The binder covers a mostly helical surface, with some strand and loop residues, on a HIT domain-containing protein from Verrucomicrobiae. Hydrophobic side chains lie among arginines and glutamates in this patch. The binder is a 114-residue nanobody (VHH), numbered sequentially along its chain rather than by an antibody scheme. None of these designs has been made or assayed; all structures and binding effects are computed.

Target sequence: METFKLNERLEKGGIDFGCHGICRMLLKNNSHFLWFILVPEIDPSITEIHQLSEAQYDSINHSTRFVAGFLSDRFSPEKINVGNIGNVIRQMHIHVIGRISSDPAWPSVVWACSEKQPYSEVRIAEIKSLYSAYSGENNL

Starting binder: QVQLVETGGGLVQPGGSLRLSCTASGFDISKFVATWYRQAPGKQRELVAVITAKDNVKNYTDSVRGRFTISRDNTKNMVYLQMNSLKPEDTAVYYCNVFYNDSWGQGTQVTVSS

Structure prediction before any mutation:
Amino acid sequence: METFKLNERLEKGGIDFGCHGICRMLLKNNSHFLWFILVPEIDPSITEIHQLSEAQYDSINHSTRFVAGFLSDRFSPEKINVGNIGNVIRQMHIHVIGRISSDPAWPSVVWACSEKQPYSEVRIAEIKSLYSAYSGENNL
Amino acid sequence: QVQLVETGGGLVQPGGSLRLSCTASGFDISKFVATWYRQAPGKQRELVAVITAKDNVKNYTDSVRGRFTISRDNTKNMVYLQMNSLKPEDTAVYYCNVFYNDSWGQGTQVTVSS
């Protein structure tokens, strides 16, 4: 526990949604996209999916599926995108994004998009309200 | 052209009721999360109630829970806010919006006063 530390760039660029399973959940603070990031709270030397134990791998995939379900059921995106990149920030983190054809990166990937706009507090409250209701009904 | 028009506000006594309507044009409101907000004079706009697109899951800010009900009628492209047991602190301009829309309507004034 004391060896895990959330990367400062992920923390600064994200809005904390608490934990699901072993993952810290962040909403990427870019209102152009409905973009969640899952950060496994694990040994910081584990940066690649093949280094995970079977239990860690299963927990992380369960949380990824859960977030994808949340986005699909509550926001009706056209597609869900999932990615694990790490070329700049090496701490393991999984992107789960609800996509619509009008977003500024469509049909390309979001993690290279330069369009940025912070979420308003009202929009954050809206997403948090929906997540609280969803997670209360659909426990881990 | 995406447009949302709020109606149904008015002057009402404490303990009274009002039903607000949100009429959508230029898009199908049934495909979006819809939200009612309010803004009292000199205050920031705050969330009141939200209803999801697929399964009509509803949530409310604490101060209105049990008194207000959000609903939708997709055949009329409308969202409603039923407001019961109104209190003076509910006085505000009420707005509706959908998650992906950044434009605001004019809102509808609700005034709760004896």
């Amino acid at each position: 526990m004391e060896t895990f530390k959330l990367n400062e760039r992920l923390e600064k660029g994200g809005i904390d949604f608490g934990c699901h399973g072993i993952c810290r959940m962040l909403l990427k603070n870019n209102s152009h996209f409905l973009w969640f990031i899952l950060v496994p709270e694990i040994d910081p030397s584990i940066t690649e999916i093949h280094q995970l134990s079977e239990a860690q791998y299963d927990s992380i995939n369960h949380s990824t599926r859960f977030v994808a379900g949340f986005l699909s059921d509550r926001f009706s995106p056209e597609k869900i995108n999932v990615g694990n990149i790490g070329n700049v920030i090496r701490q393991m983190h999984i992107h789960v994004i609800g996509r619509i054809s009008s977003d500024p990166a469509w049909p390309s990937v979001v993690w290279a998009c330069s369009e940025k706009q912070p979420y308003s507090e009202v929009r954050i409250a809206e997403i948090k309200s929906l997540y609280s209701a969803y997670s209360g009904e659909n426990n881990l | 052209q995406v447009q949302l028009v709020e109606t149904g506000g008015g002057l009402v006594q404490p303990g009274g009721s009002l039903r607000l309507s949100c009429t959508a044009s230029g898009f199908d409101i049934s495909k979006f999360v819809a939200t009612w907000y309010r803004q009292a004079p000199g205050k920031q706009r705050e969330l009141v109630a939200v209803i999801t697109a697929k399964d009509n899951v509803k949530n409310y800010t604490d101060s209105v829970r049990g008194r207000f009900t959000i609903s939708r009628d997709n055949t009329k492209n409308m969202v409603y806010l039923q407001m019961n047991s109104l209190k003076p602190e509910d006085t505000a301009v009420y707005y509706c919006n959908v998650f992906y829309n950044d434009s605001w309507g004019q809102g509808t004034q609700v005034t709760v006063s004896s």

In the starting model, CDR3 residue Phe99 rests against target Leu34, Phe75, Arg123 and Ile127, while the backbones of binder Val98, Phe99 and Asn101 hydrogen-bond to Arg123. Binder Thr35 hydrogen-bonds to target Glu126, and framework Tyr37 to both Glu126 and Arg123. CDR2 lies against target Arg74 and Leu130. Each candidate edits the best design so far and is compared with it.

Val33→Thr + Val57→Ile + Asn59→Lys is predicted to bind more weakly. Originally, Val33 in CDR1 touches target Phe75 and Leu130, while in CDR2 Val57 meets target Arg74 and Asn59 hydrogen-bonds to target Ser129. The candidate cannot be placed reliably, but a polar threonine may suit those hydrophobic neighbours poorly.

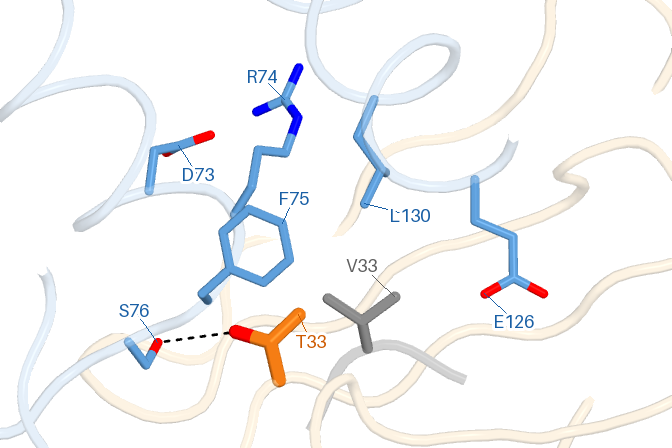
Val33→Thr, with the old side chain gray, the new one orange, and target residues including Phe75 and Leu130 blue. The close-ups each come from a single predicted structure, whose polar contacts are dashed; some don't hold up in repeat predictions, and the text doesn't count them.

Ala53→Pro + Asn97→Leu + Phe99→Lys is expected to reduce affinity. Ala53 in CDR2 and Asn97 in CDR3 only graze the target, whereas Phe99 is well embedded. No dependable pose emerges; plausibly, lysine loses the ring's packing and brings a like charge toward target Arg123.

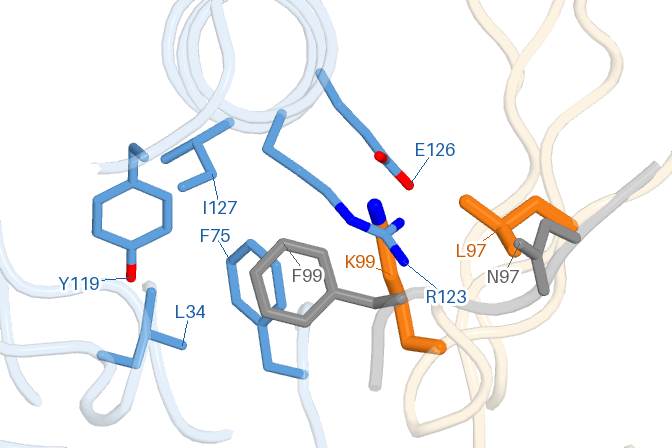
Phe99→Lys and Asn97→Leu, overlaid on the earlier pose near target Leu34, Phe75 and Arg123.

For Thr35→His + Val50→Phe + Lys54→Asn, the predicted effect is negative. Thr35 in CDR1 bonds to target Glu126, Val50 in CDR2 touches target Leu130, and Lys54 skims the surface. Two bulky rings may crowd these sites, although the new arrangement is uncertain.

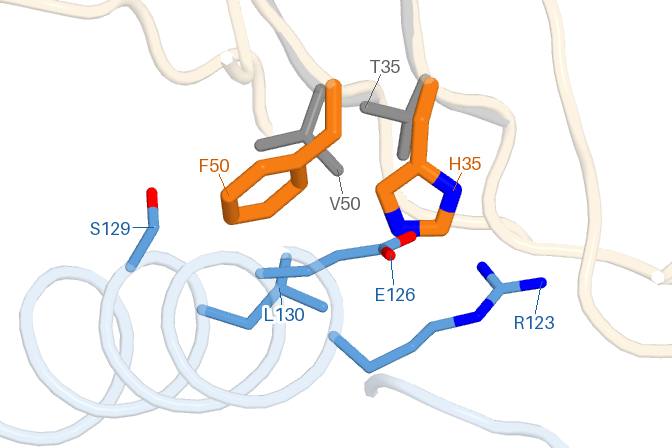
Val50→Phe and Thr35→His, overlaid on the earlier pose near target Glu126 and Leu130.

With Phe99→Trp + Asp102→Thr, the nanobody is predicted to bind more weakly. Of these CDR3 residues, Asp102 has only marginal contact with target Arg123, so suspicion falls on fitting a larger indole into Phe99's site. There is no reliable geometry to confirm this.

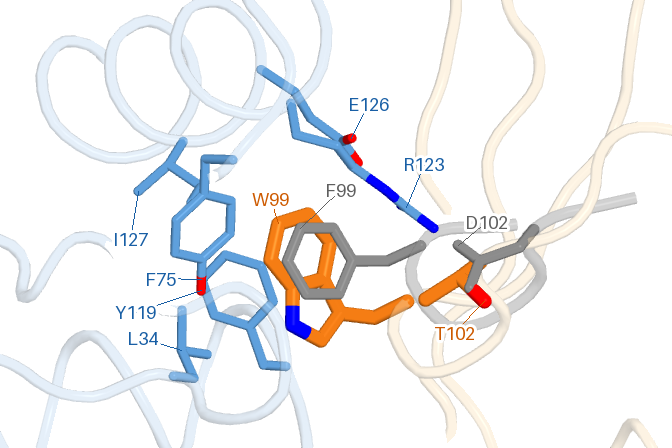
Phe99→Trp and Asp102→Thr with target Phe75, Arg123 and Ile127.

Thr35→Ser + Asn101→Asp has a negative predicted effect, and its docking is unresolved. Serine keeps a hydroxyl but drops a methyl that may help packing against target Glu126. Asn101 bonds to target Arg123 through its backbone, so that contact says little about aspartate.

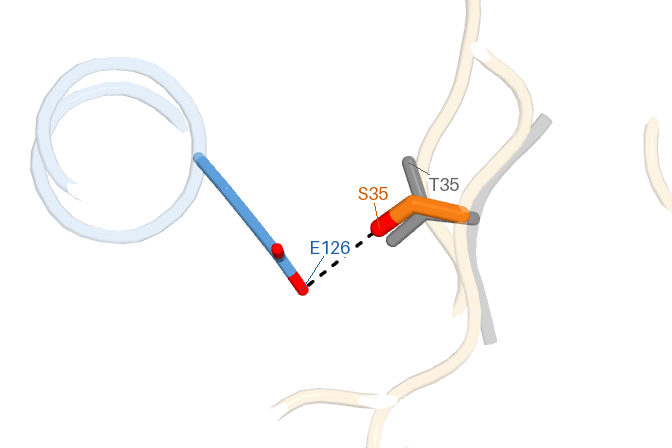
Thr35→Ser beside target Glu126.

Val33→Leu is predicted to bind more tightly. The longer side chain keeps target Phe75 and Leu130 and also reaches Glu126, suggesting that it fills the space better. The gain comes despite losing binder Asp55's salt bridge to target Arg74 and binder Asn59's bond to the backbone of target Ser129. The edit is carried forward.

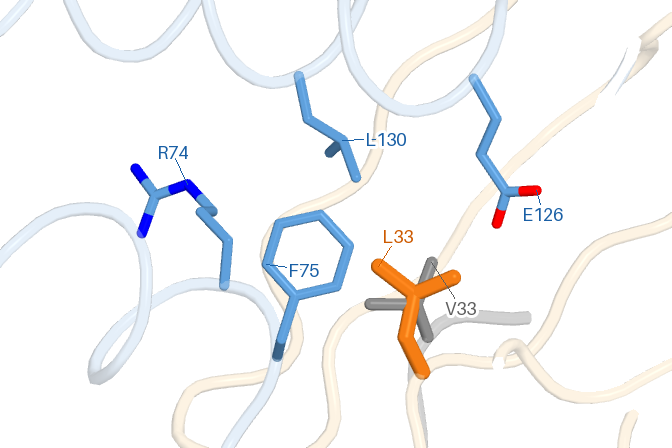
Val33→Leu among target Phe75, Glu126 and Leu130.

Ala53→Ser + Asn101→Gln is expected to reduce affinity sharply. Beforehand, Ala53 just brushes target Ser76 and Asn101 offers its backbone to target Arg123. The candidate lacks a trustworthy pose, and those contacts do not explain so large a loss.

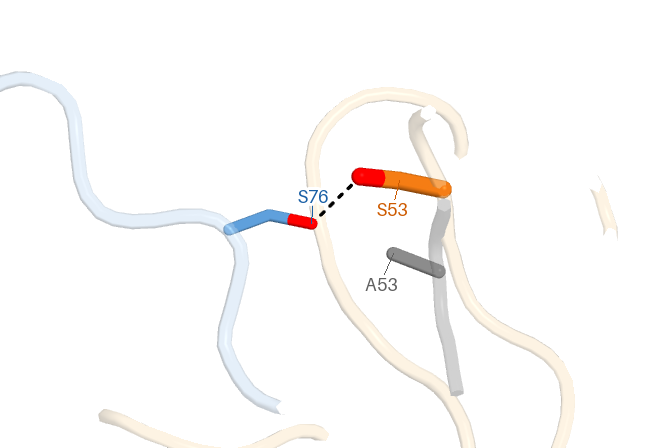
Ala53→Ser beside target Ser76.

Lys31→Arg + Val57→Phe + Tyr100→Phe is expected to enhance affinity. In CDR1, Lys31 hardly reaches target Ser76, whereas arginine forms a salt bridge with target Glu78. Phe57 retains target Arg74 and extends over the nonpolar Leu130 and Ala133. Phe100 touches target Ile100 as tyrosine did. The new charge pair and broader packing may both help, but their shares cannot be separated. All three edits are kept.

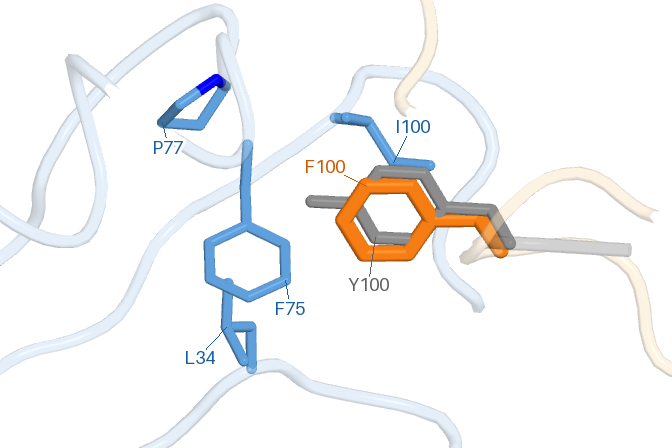
Tyr100→Phe near target Leu34, Phe75 and Ile100.

The predicted effect of Phe100→Leu + Asp102→Ser is negative. Leucine still meets target Ile100, but serine gives up light contacts with target Ser31 and Gln117, and binder Phe99 loses its backbone bond to target Arg123. Either edit could be shifting CDR3.

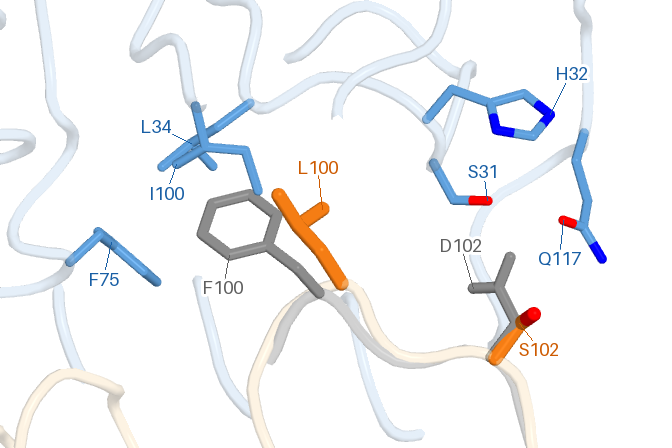
Phe100→Leu and Asp102→Ser with target Ser31, Ile100 and Gln117.

Asn59→Gly + Phe99→Ala is predicted to bind far more weakly, with no clear placement on the target. Glycine removes the side chain that bonds to target Ser129. Alanine removes a ring touching target Leu34, Phe75, Tyr119, Arg123 and Ile127, probably the greater cost because a methyl cannot fill that space.

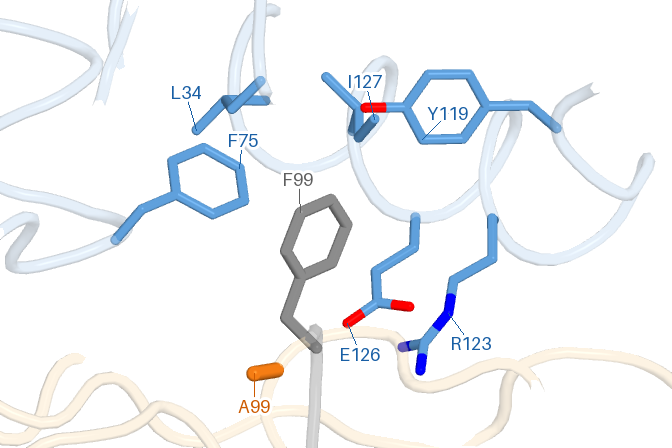
Phe99→Ala, overlaid on the earlier pose among target Leu34, Phe75, Tyr119 and Ile127.

Lys54→Asn + Phe100→Leu is expected to reduce affinity. In the best design so far, Lys54 of CDR2 hydrogen-bonds to target Ser72 and forms a salt bridge with Asp73; asparagine holds neither. Leu100 maintains contact with target Ile100, yet its presence in two unfavorable candidates suggests that a flat ring may fit better.

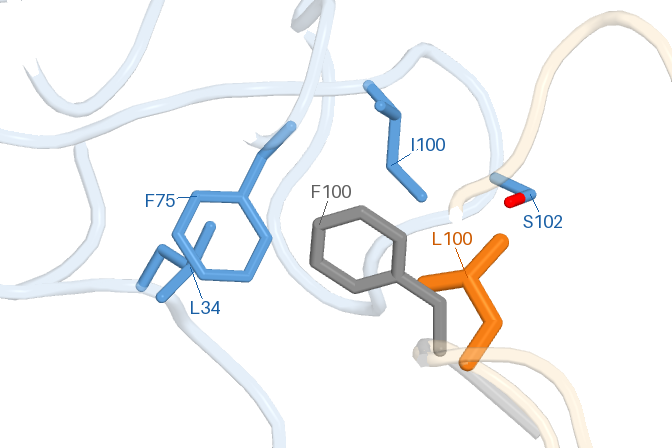
Phe100→Leu near target Leu34, Phe75 and Ile100.

For Lys54→Leu + Phe57→Trp, the predicted effect is strongly negative. Leucine trades the bonds to target Ser72 and Asp73 for a glancing contact with Ser76. Tryptophan keeps phenylalanine's partners and adds a hydrogen bond to target Glu137. Poorly buried leucine or extra ring bulk could hurt, but the contacts leave the size of the drop unexplained.

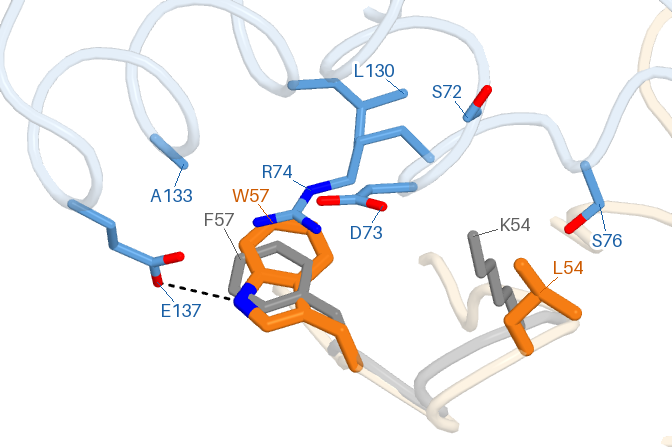
Phe57→Trp and Lys54→Leu with target Asp73, Arg74, Leu130 and Glu137.

A candidate with Leu33→Gln + Lys54→Ser + Phe100→Tyr is predicted to bind much more weakly. It makes a partner of target Leu130 polar, removes the lysine paired with target Asp73, and restores a hydroxyl to the ring beside target Ile100. Its pose is uncertain, though the result fits a hydrophobic preference at binder position 33.

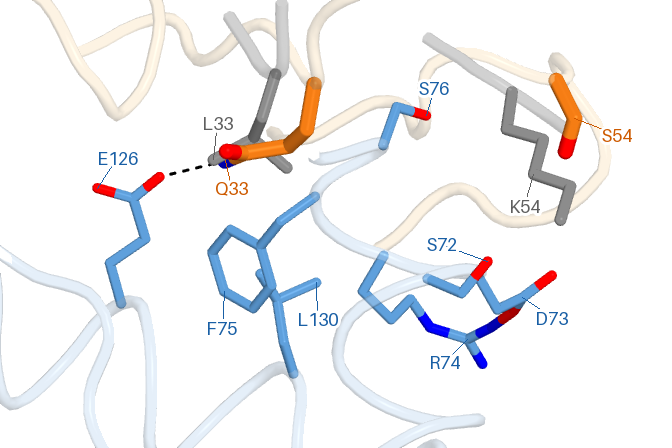
Leu33→Gln and Lys54→Ser with target Asp73, Phe75 and Leu130.

Asp28→Thr leaves predicted affinity essentially unchanged. Neither side chain at this CDR1 position engages the target consistently, and the edit is not kept.

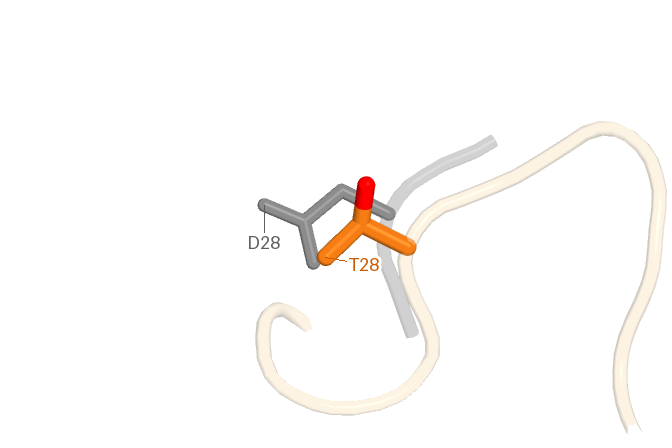
Asp28→Thr, with no target residue close enough to draw.

Phe32→Tyr + Asn56→Asp has a positive predicted effect. Neither position, in CDR1 and CDR2 respectively, holds a lasting target contact before or after, so contacts do not account for the gain. Binder Lys54 even loses its salt bridge to target Asp73, suggesting that this pair is dispensable. Both edits are carried forward.

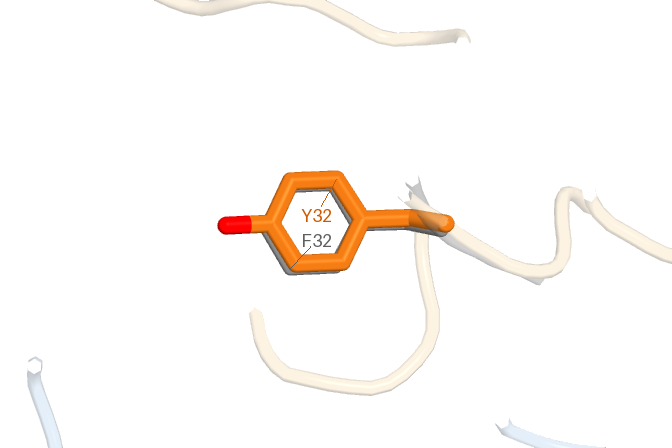
Phe32→Tyr, with no target residue near enough to show.

Phe57→Met + Asn97→Ala is expected to reduce affinity greatly. Methionine retains target Arg74 but lets go of Leu130 and Ala133, while alanine loses a faint contact with target Arg123. Gains elsewhere, including the return of binder Lys54's salt bridge, do not compensate. Lost aromatic coverage is a plausible cause, though Asn97 might also support CDR3's shape.

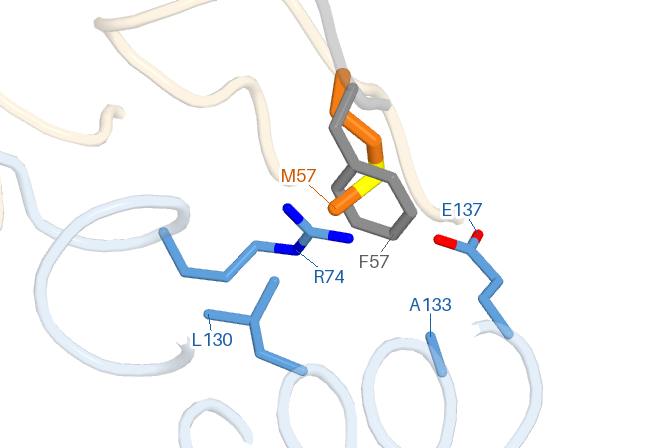
Phe57→Met near target Arg74, Leu130 and Ala133.

With Thr35→Asn + Val50→Ser, the design is predicted to bind more weakly. Asparagine hydrogen-bonds to target Glu126 without threonine's packing. Serine scarcely reaches target Leu130, and binder Phe57 loses that residue too. Reduced nonpolar coverage seems to outweigh the contacts regained by binder Leu33 with target Phe75 and binder Asn59 with target Ser129.

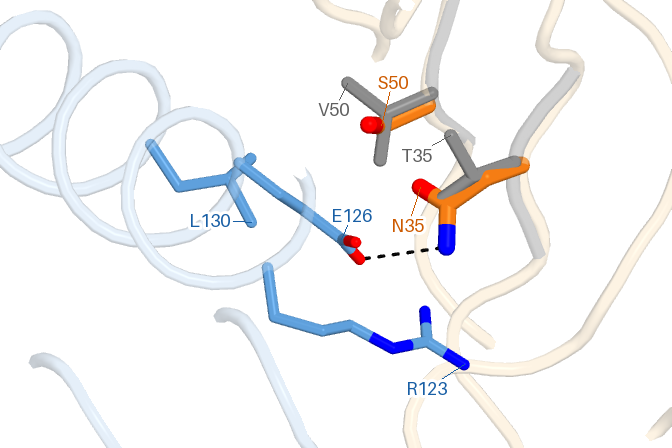
Thr35→Asn and Val50→Ser with target Arg123, Glu126 and Leu130.

The best design overall carries Lys31→Arg + Phe32→Tyr + Val33→Leu + Asn56→Asp + Val57→Phe + Tyr100→Phe. It is predicted to bind far more tightly than the starting binder, and its interface is modelled with confidence.

Final binder: QVQLVETGGGLVQPGGSLRLSCTASGFDISRYLATWYRQAPGKQRELVAVITAKDDFKNYTDSVRGRFTISRDNTKNMVYLQMNSLKPEDTAVYYCNVFFNDSWGQGTQVTVSS

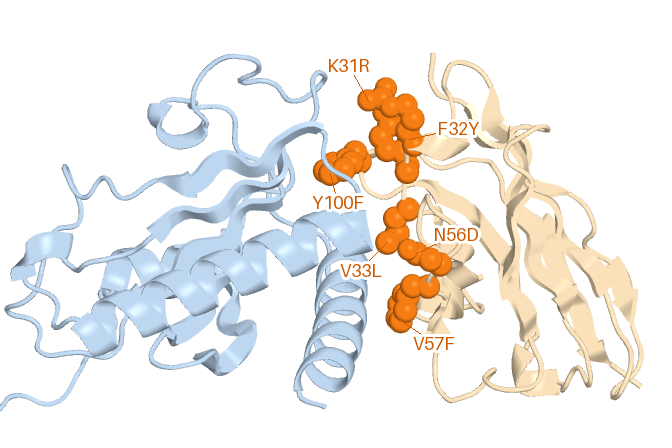
The final complex, with the target pale blue, the binder pale orange, and side chains that differ from the start as orange spheres.

For this target, the predictions favor hydrophobic coverage of two areas. In CDR3, Phe99 sits against target Leu34, Phe75, Tyr119, Arg123 and Ile127, with binder Phe100 beside target Leu34 and Ile100. Around target Leu130, they favor aliphatic residues at binder positions 33 and 50 and phenylalanine at 57. Only the benefit of Leu33 is isolated by a single edit; the other preferences are inferred from combinations.

The favored polar contacts are binder Thr35 and Tyr37 with target Glu126, binder Tyr37 and the CDR3 backbone with target Arg123, and binder Arg31 with target Glu78. The predictions argue against replacing binder Phe99 or Thr35 with either larger or smaller residues, altering binder Asn101, or putting polar side chains at binder positions 33 and 50. An added hydrogen bond or salt bridge is no assurance of better predicted affinity, particularly when packing on target Leu130 is lost in exchange.